# Editing a minibinder against a spore cortex-lytic protein

The target, a spore cortex-lytic protein from Eubacteriales (possibly a single domain of it): MDAFGTILTRVYTSRAQIPVSGATVAFTQRGAEGRHKLLAVRVTDGNGRTAPVQVSTPDDAASESPGTVEPFAVCDIWAESPGYELLVVENVQIFPNTETIQDLELIPLPEQTDALLPEHPVNIPPQSL

The starting design, a 79-residue minibinder: SEEYIEEQMRRLRRALKRESFWLLIKIKEGYVITVEKEDDDSVYFDFYRKIENSSLYEVLEEGIYTKEEVLEKVREYLQ

Structure prediction before any mutation:
Amino acid sequence: MDAFGTILTRVYTSRAQIPVSGATVAFTQRGAEGRHKLLAVRVTDGNGRTAPVQVSTPDDAASESPGTVEPFAVCDIWAESPGYELLVVENVQIFPNTETIQDLELIPLPEQTDALLPEHPVNIPPQSL
Amino acid sequence: SEEYIEEQMRRLRRALKRESFWLLIKIKEGYVITVEKEDDDSVYFDFYRKIENSSLYEVLEEGIYTKEEVLEKVREYLQ
Repeated sequence: MDAFGTILTRVYTSRAQIPVSGATVAFTQRGAEGRHKLLAVRVTDGNGRTAPVQVSTPDDAASESPGTVEPFAVCDIWAESPGYELLVVENVQIFPNTETIQDLELIPLPEQTDALLPEHPVNIPPQSL
Repeated sequence: SEEYIEEQMRRLRRALKRESFWLLIKIKEGYVITVEKEDDDSVYFDFYRKIENSSLYEVLEEGIYTKEEVLEKVREYLQ
């Protein structure tokens, strides 16, 4: 890979899109066994935005072969702030010479719990529908 | 601070009890640890440093450790 794209995020809460400043945003790519390998970490500013992250992507020369080269890089994005559930957005596509802006809505935690892992069930609805 | 350390250790202990987890712990500016479940009794550990001329992070240490080893390692890095 020898081209670049950029990605930044806008972190907010509620339908009024209130910016969440001071949130931690991690950008990861999956390694050989599906493990999440860290690319970058950012902290949101007063408007809930992160500074851009530069990500290596395929370029035009790399895509001339038929069939197997995806025209973009992929990352997963993790956002957290005290009082909110951990948010992950998977498989965000980043194109060469393009700025991607990913919106991230944080959902407040119930008052009685700290932030938990994404697979922690909060209620028990029927899962085998 | 000691309050920060204890809060991060609490977060880690809770994560380690789950069937699946991924956790990022800030150590100090430009240094982070990530932990992720590897097996029932083991944890995949990465220690990263921010690259000065890039927005990216590089791995300074990685390995697979027991839960007890990871608790000790993370506390040492936080101090």

The site lay along the target's strands, where charged Arg35, Lys37 and Glu80 accompanied the greasier Leu38, Leu39, Val41 and Trp78. The binder met it with a sheet and its first helix. All structures here were predicted, and the binding outcomes were computed from them, not measured.

At each step, a script made a pair of swaps in the parent, the best design up to then. Pairing makes it hard to credit or blame either swap alone.

## Step 1: R11Q/Y48F

In the binder's first helix, Arg11 formed a salt bridge with target Glu80. On its third strand, Tyr48 lay against target Leu38 and hydrogen-bonded to that residue's backbone.

With R11Q/Y48F, computed binding fell sharply, and the binder could not be placed reliably. Glutamine lacks arginine's charge and phenylalanine lacks tyrosine's hydroxyl, so either loss may have mattered.

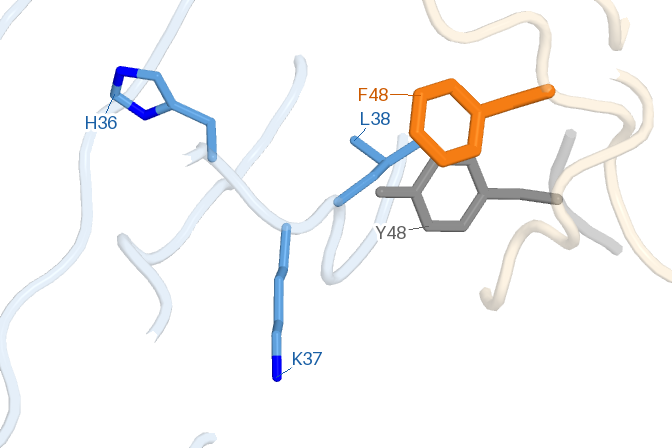
Y48F beside target His36, Lys37 and Leu38, with the old side chain gray, the new one orange and the target's residues blue. Here and below, any dashes link polar atoms that lie close in one sampled model; the description keeps to bonds found in a majority of the models.

## Step 2: S20Y/L24P

Binder Ser20, in a loop, had no lasting target contact, while Leu24 on the first strand grazed target Ala26, Leu38, Val41 and Glu80.

The variant was predicted to bind far more weakly. Tyr20 reached target Trp78, but the binder moved and its Lys26 left target Thr24. Proline has no backbone NH to donate and probably disturbed the strand.

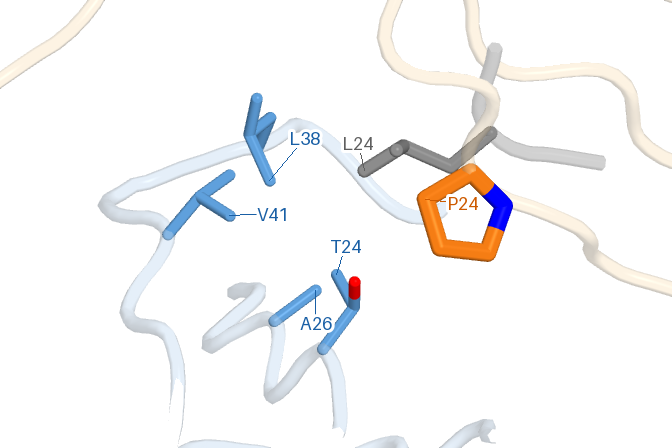
L24P with target Thr24, Ala26, Leu38 and Val41.

## Step 3: R18K/Y48S

These swaps replaced the binder's Arg18, a loop residue without a regular partner, and Tyr48, which rested on target Leu38.

They were predicted to destabilize the complex severely. Neither new residue held a contact, and the shifted binder lost the salt bridge from its Asp46 to target Lys37. Serine was likely too short to stand in for tyrosine.

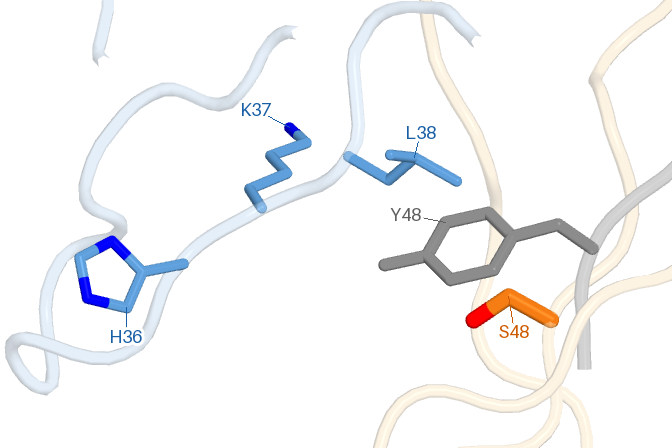
Y48S near target His36, Lys37 and Leu38.

## Step 4: E36D/S55E

Glu36, on the binder's second strand, leaned on target Arg35 and hydrogen-bonded to target His36, including its backbone. Binder Ser55, in a loop, only brushed the area around target Arg42.

Computed binding went down. Glu55 gained a salt bridge to target Arg42, but Asp36 hardly reached target His36, and nearby binder residues lost contacts with target Leu39. Aspartate keeps glutamate's charge with one less carbon, suggesting that reach mattered.

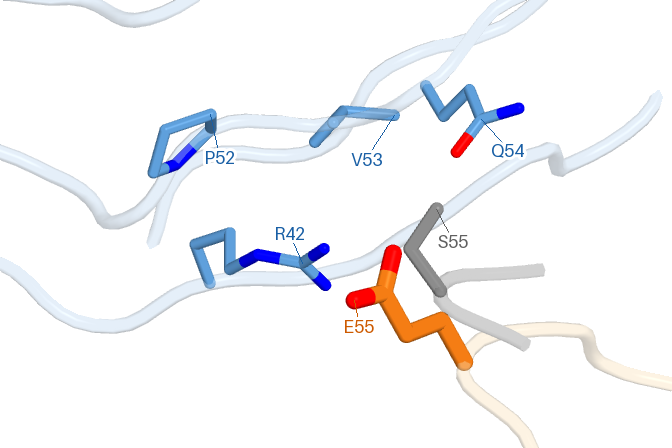
S55E alongside target Arg42, Val53 and Gln54.

## Step 5: E36W/K37Y

Aromatic rings replaced binder Glu36, the partner of target Arg35 and His36, and binder Lys37, which had no consistent target contact.

This design was expected to be a much weaker binder. Trp36 lay against both target residues without hydrogen bonding, and Tyr37 found no partner. The binder shifted and lost its salt bridge between Asp46 and target Lys37. Bulk appeared to be a poor substitute for polar contacts.

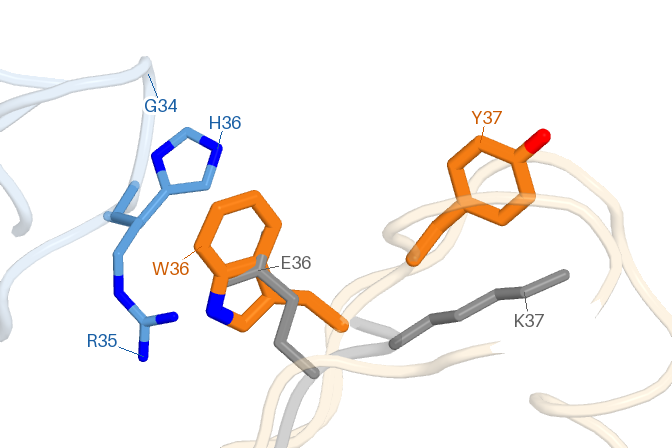
E36W/K37Y next to target Gly34, Arg35 and His36.

## Step 6: L24W/D46E

Both side chains grew: binder Leu24, which touched the target lightly, and third-strand Asp46, which paired with target Lys37.

Predicted binding dropped steeply. Glu46 kept the salt bridge and Trp24 pressed against target Thr24 and Val41, but the binder moved and its Lys26 lost target Thr24. The large ring may have displaced that neighbor.

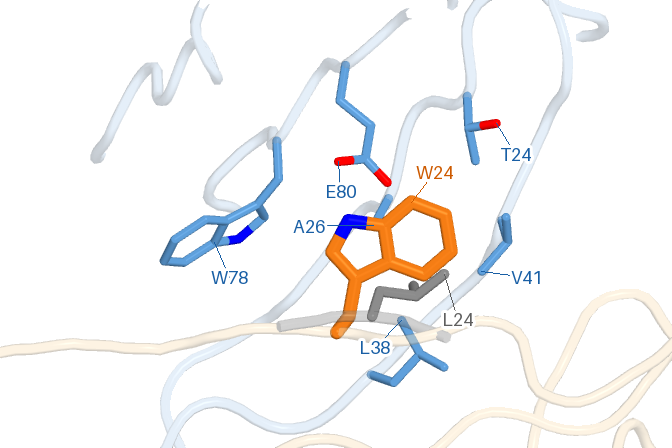
L24W among target Thr24, Ala26, Leu38, Val41, Trp78 and Glu80.

## Step 7: R11Q/R18Y

The binder gave up Arg11, salt-bridged to target Glu80, and Arg18, which had no stable partner.

The pair was predicted to destabilize the complex greatly, and no dependable binding position emerged. Sharing R11Q with step 1 pointed toward the missing salt bridge, though that swap was never tested alone.

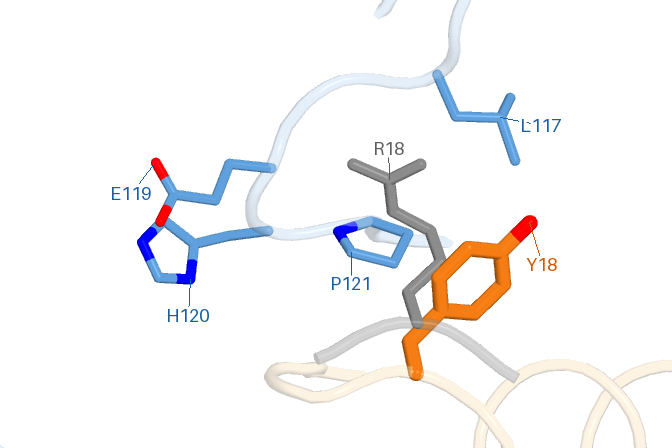
R18Y with target Leu117, Glu119, His120 and Pro121.

## Step 8: L23M/L56N

Leu23, on the binder's first strand, made no sustained target contact. Leu56, in a binder loop, sat against target Leu39.

This variant was predicted to bind more tightly and became the parent. Met23 stayed out of the interface, and Asn56 only skimmed target Leu39. The binder shifted, losing the packing of its Glu36 on target Arg35 and the backbone hydrogen bond from its Tyr57 to target Leu39. These changes did not explain the gain.

In the new parent, binder Glu38 paired with target Arg35, and binder Tyr44 hydrogen-bonded to target Lys37.

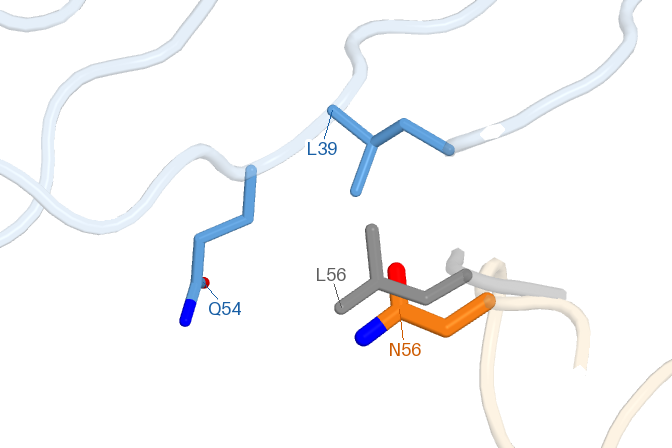
L56N beside target Leu39 and Gln54.

## Step 9: E36R/V59T

Binder Glu36 still hydrogen-bonded to target His36, and Val59, on the binder's fourth strand, just reached target Lys37.

With these swaps, computed binding plunged and the binder's placement was uncertain. A positive arginine near target Arg35 and Lys37 was a plausible source of repulsion.

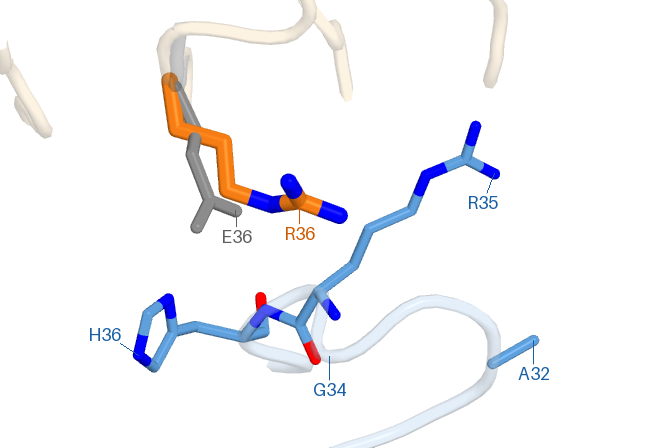
E36R laid onto the parent's pose, near target Gly34, Arg35 and His36.

## Step 10: R11Y/W22M

Alongside Arg11, the partner of target Glu80, this step changed the binder's first-strand Trp22, whose ring covered target Ala26, His36 and Trp78.

The result was expected to be a far weaker binder, with no trustworthy model of the complex. Tyrosine cannot form a salt bridge, and flexible methionine probably could not replace tryptophan's broad face.

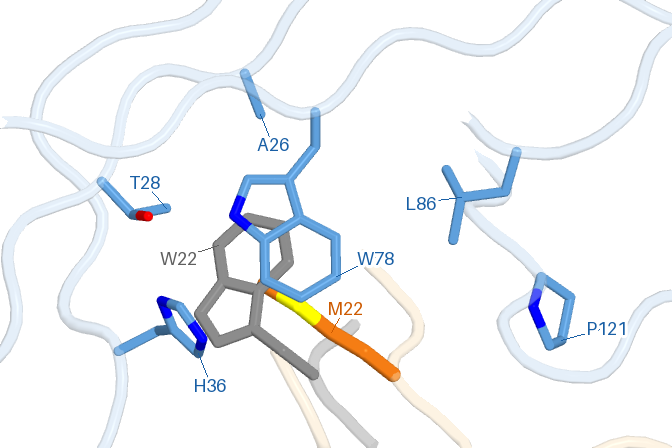
W22M with target Ala26, Thr28, His36, Trp78 and Leu86.

## Step 11: R11P/E38D

Both original binder residues formed salt bridges, Arg11 with target Glu80 and second-strand Glu38 with target Arg35.

The variant was predicted to bind much more weakly. Neither replacement kept a contact, and the binder changed position. Proline removed a charge and may have bent the helix, while aspartate was perhaps too short.

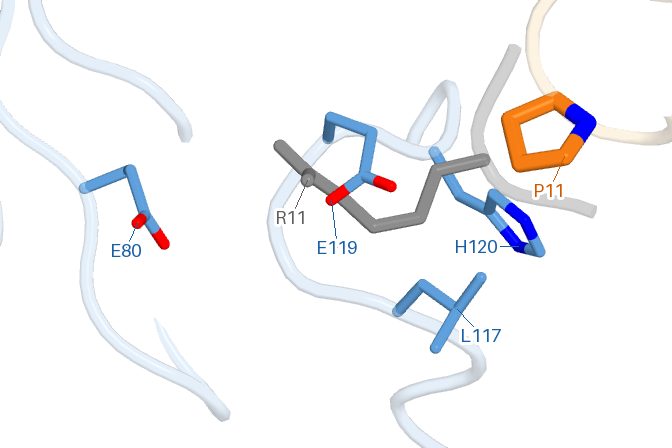
R11P near target Glu80, Leu117, Glu119 and His120.

## Step 12: E36Y/Y44R

Binder Glu36 hydrogen-bonded to target His36. Tyr44, on the binder's third strand, lay along target Arg35 and hydrogen-bonded to target Lys37.

Computed binding declined. Tyr36 kept the bond to the backbone of target His36 and added packing. Arg44 still touched target Arg35 but lost target Lys37, and binder Glu38 lost its salt bridge. Extra positive charge may have unsettled this basic patch.

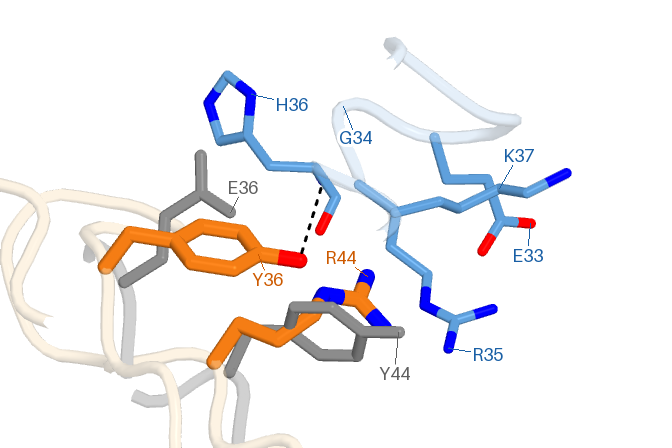
E36Y/Y44R along target Arg35, His36 and Lys37.

## Step 13: Y48D/Y57E

Acidic residues replaced binder Tyr48, on target Leu38, and fourth-strand Tyr57, which spread across target Leu38, Ala40 and Val41.

The swaps were predicted to destabilize the complex heavily, leaving no clear binding arrangement. Carboxylates are costly to bury and likely suited this nonpolar surface poorly.

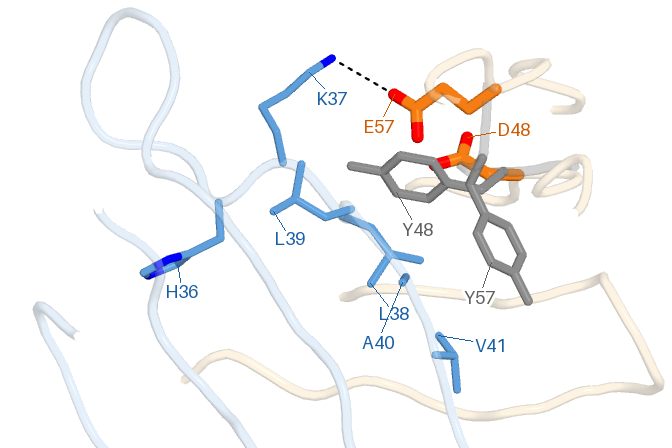
Y48D/Y57E facing the target stretch from His36 to Val41.

## Step 14: E36P/Y57I

This step altered binder Glu36, bonded to target His36, and Tyr57, the cover for target Leu38, Ala40 and Val41.

Computed binding went down a long way. In a shifted complex, Pro36 had no lasting contact and Ile57 reached only target Leu38. Proline probably strained the strand, and isoleucine, though hydrophobic, covered less than the ring had.

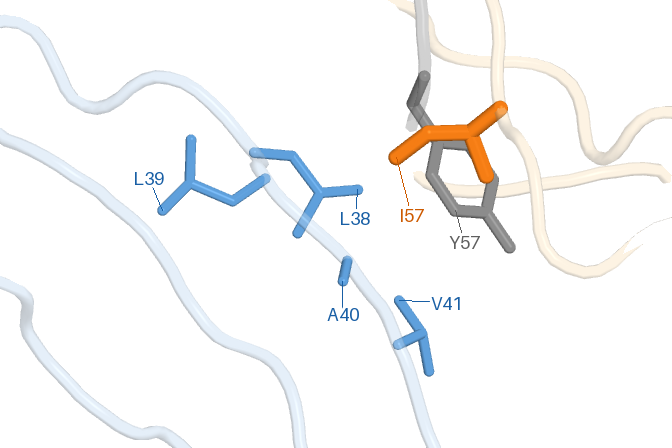
Y57I with target Leu38, Leu39, Ala40 and Val41.

## Step 15: R11V/Y48P

The binder lost Arg11, paired with target Glu80, and Tyr48, which both packed against and hydrogen-bonded to target Leu38.

A much weaker binder was expected. Val11 made no regular contact, and Pro48 touched target Leu38 without the hydrogen bond. The binder moved, and its Tyr44, Asp46 and Glu62 all lost their polar links to target Lys37, suggesting that the disruption spread across the sheet.

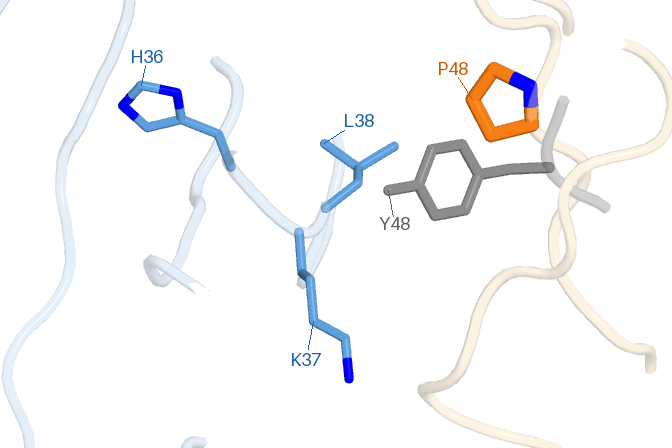
Y48P beside target His36, Lys37 and Leu38.

## Step 16: E36Q/V59S

Binder Glu36, hydrogen-bonded to target His36, became its neutral amide counterpart. Binder Val59, at the fringe of target Lys37, became serine.

Computed binding went up, and this design became the parent. Gln36 packed against target His36 and kept the bond to its backbone, while Ser59 remained peripheral. Binder Ser55 gained a hydrogen bond to target Arg42, and binder Tyr57 recovered its backbone bond with target Leu39. Glutamine preserves glutamate's length and can hydrogen-bond, so those features may have mattered more than charge, although V59S could have contributed.

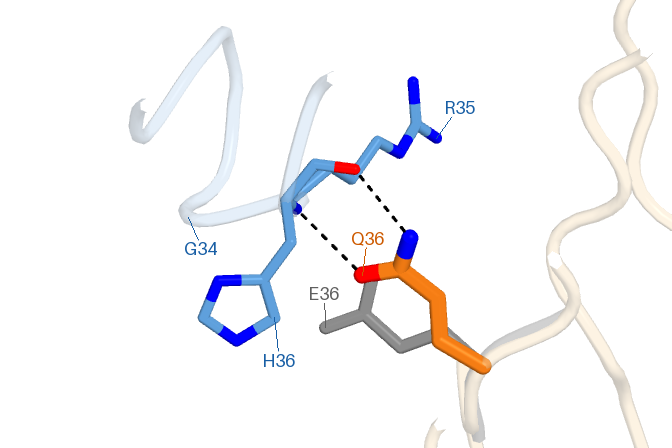
E36Q next to target Gly34, Arg35 and His36.

## Step 17: W22F/S55A

Binder Trp22 now spanned target Ala26, His36, Trp78 and Leu86, and binder Ser55 hydrogen-bonded to target Arg42.

The variant was predicted to bind more weakly. As the binder shifted, Phe22 kept target His36 and Trp78 and reached Thr28, but lost Ala26 and Leu86. Ala55 bonded to target Arg42 through its own backbone, making the smaller ring the likelier cause.

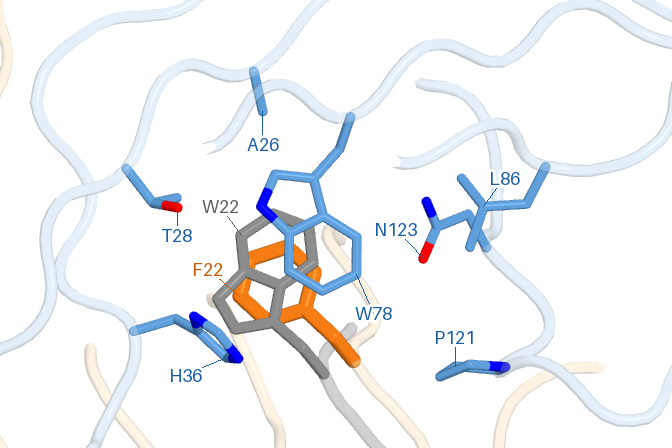
W22F among target Ala26, Thr28, His36, Trp78 and Leu86.

## Step 18: N56D/E62L

Binder Asn56 lightly touched target Leu39, Ala40 and Gln54, while fourth-strand Glu62 formed a salt bridge with target Lys37.

Predicted binding fell markedly. Asp56 stayed marginal, Leu62 found no partner, and binder Tyr57 lost its backbone bond to target Leu39. Binder Tyr44 and Asp46 also lost their polar links to target Lys37, so Glu62 may have helped hold that lysine in place.

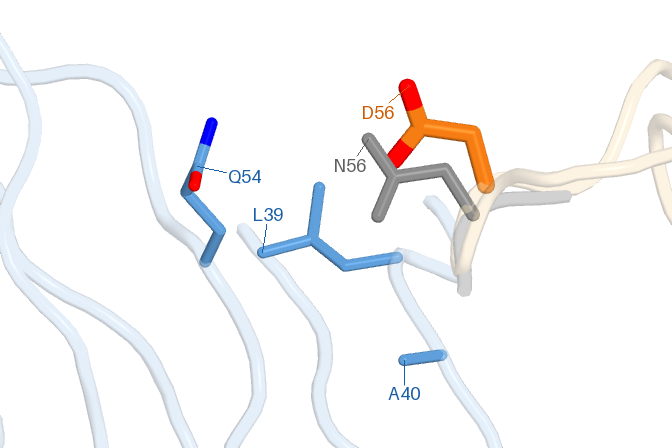
N56D near target Leu39, Ala40 and Gln54.

## Step 19: W22L/Q36L

Leucines replaced binder Trp22, which spanned the patch around target Trp78, and binder Gln36, bonded to the backbone of target His36.

The design was expected to be a far weaker binder. In the altered pose, Leu22 retained only target Trp78, and Leu36 touched target His36 and Trp78 without hydrogen bonding. Greasy contacts apparently could not replace the ring and the amide.

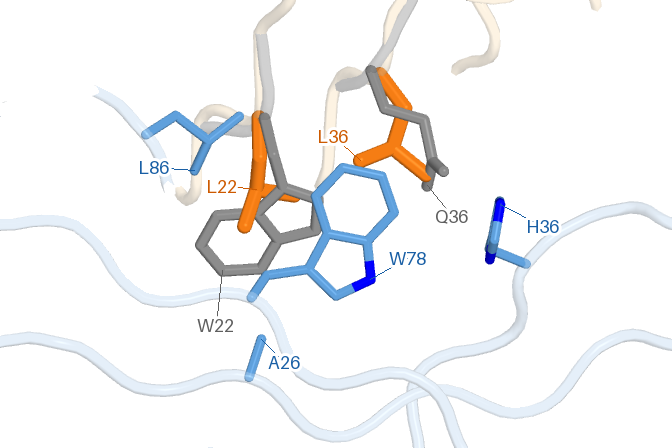
W22L/Q36L with the old binder laid onto the new pose, by target Ala26, His36, Trp78 and Leu86.

## The best design

The step 16 design, carrying L23M/E36Q/L56N/V59S, was best overall: SEEYIEEQMRRLRRALKRESFWMLIKIKEGYVITVQKEDDDSVYFDFYRKIENSSNYESLEEGIYTKEEVLEKVREYLQ

It was predicted to bind far more tightly than the start, with a confidently modelled interface.

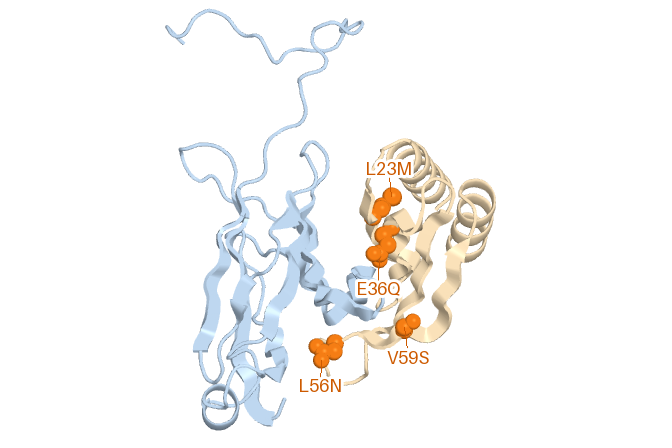
The final complex, with the target pale blue, the binder pale orange and the changed side chains as orange spheres.

## What this target wants

The predictions favored broad aromatic side chains over the target's nonpolar patches: binder Trp22 on target Ala26, His36, Trp78 and Leu86, binder Tyr48 on target Leu38 with a hydrogen bond to its backbone, and binder Tyr57 across target Leu38, Ala40 and Val41.

They also favored matched charges. Binder Arg11 met target Glu80, binder Glu38 met target Arg35, and binder Asp46 and Glu62 met target Lys37, supported by binder Tyr44. Binder position 36 did best with glutamine, a medium-length polar residue reaching the backbone of target His36, while binder Ser55 hydrogen-bonded to target Arg42.

With the caution that every swap had a partner, the predictions argued against shrinking those rings, removing those charges, putting proline in the helix or strands, crowding binder position 24, or adding arginine near target Arg35 and Lys37.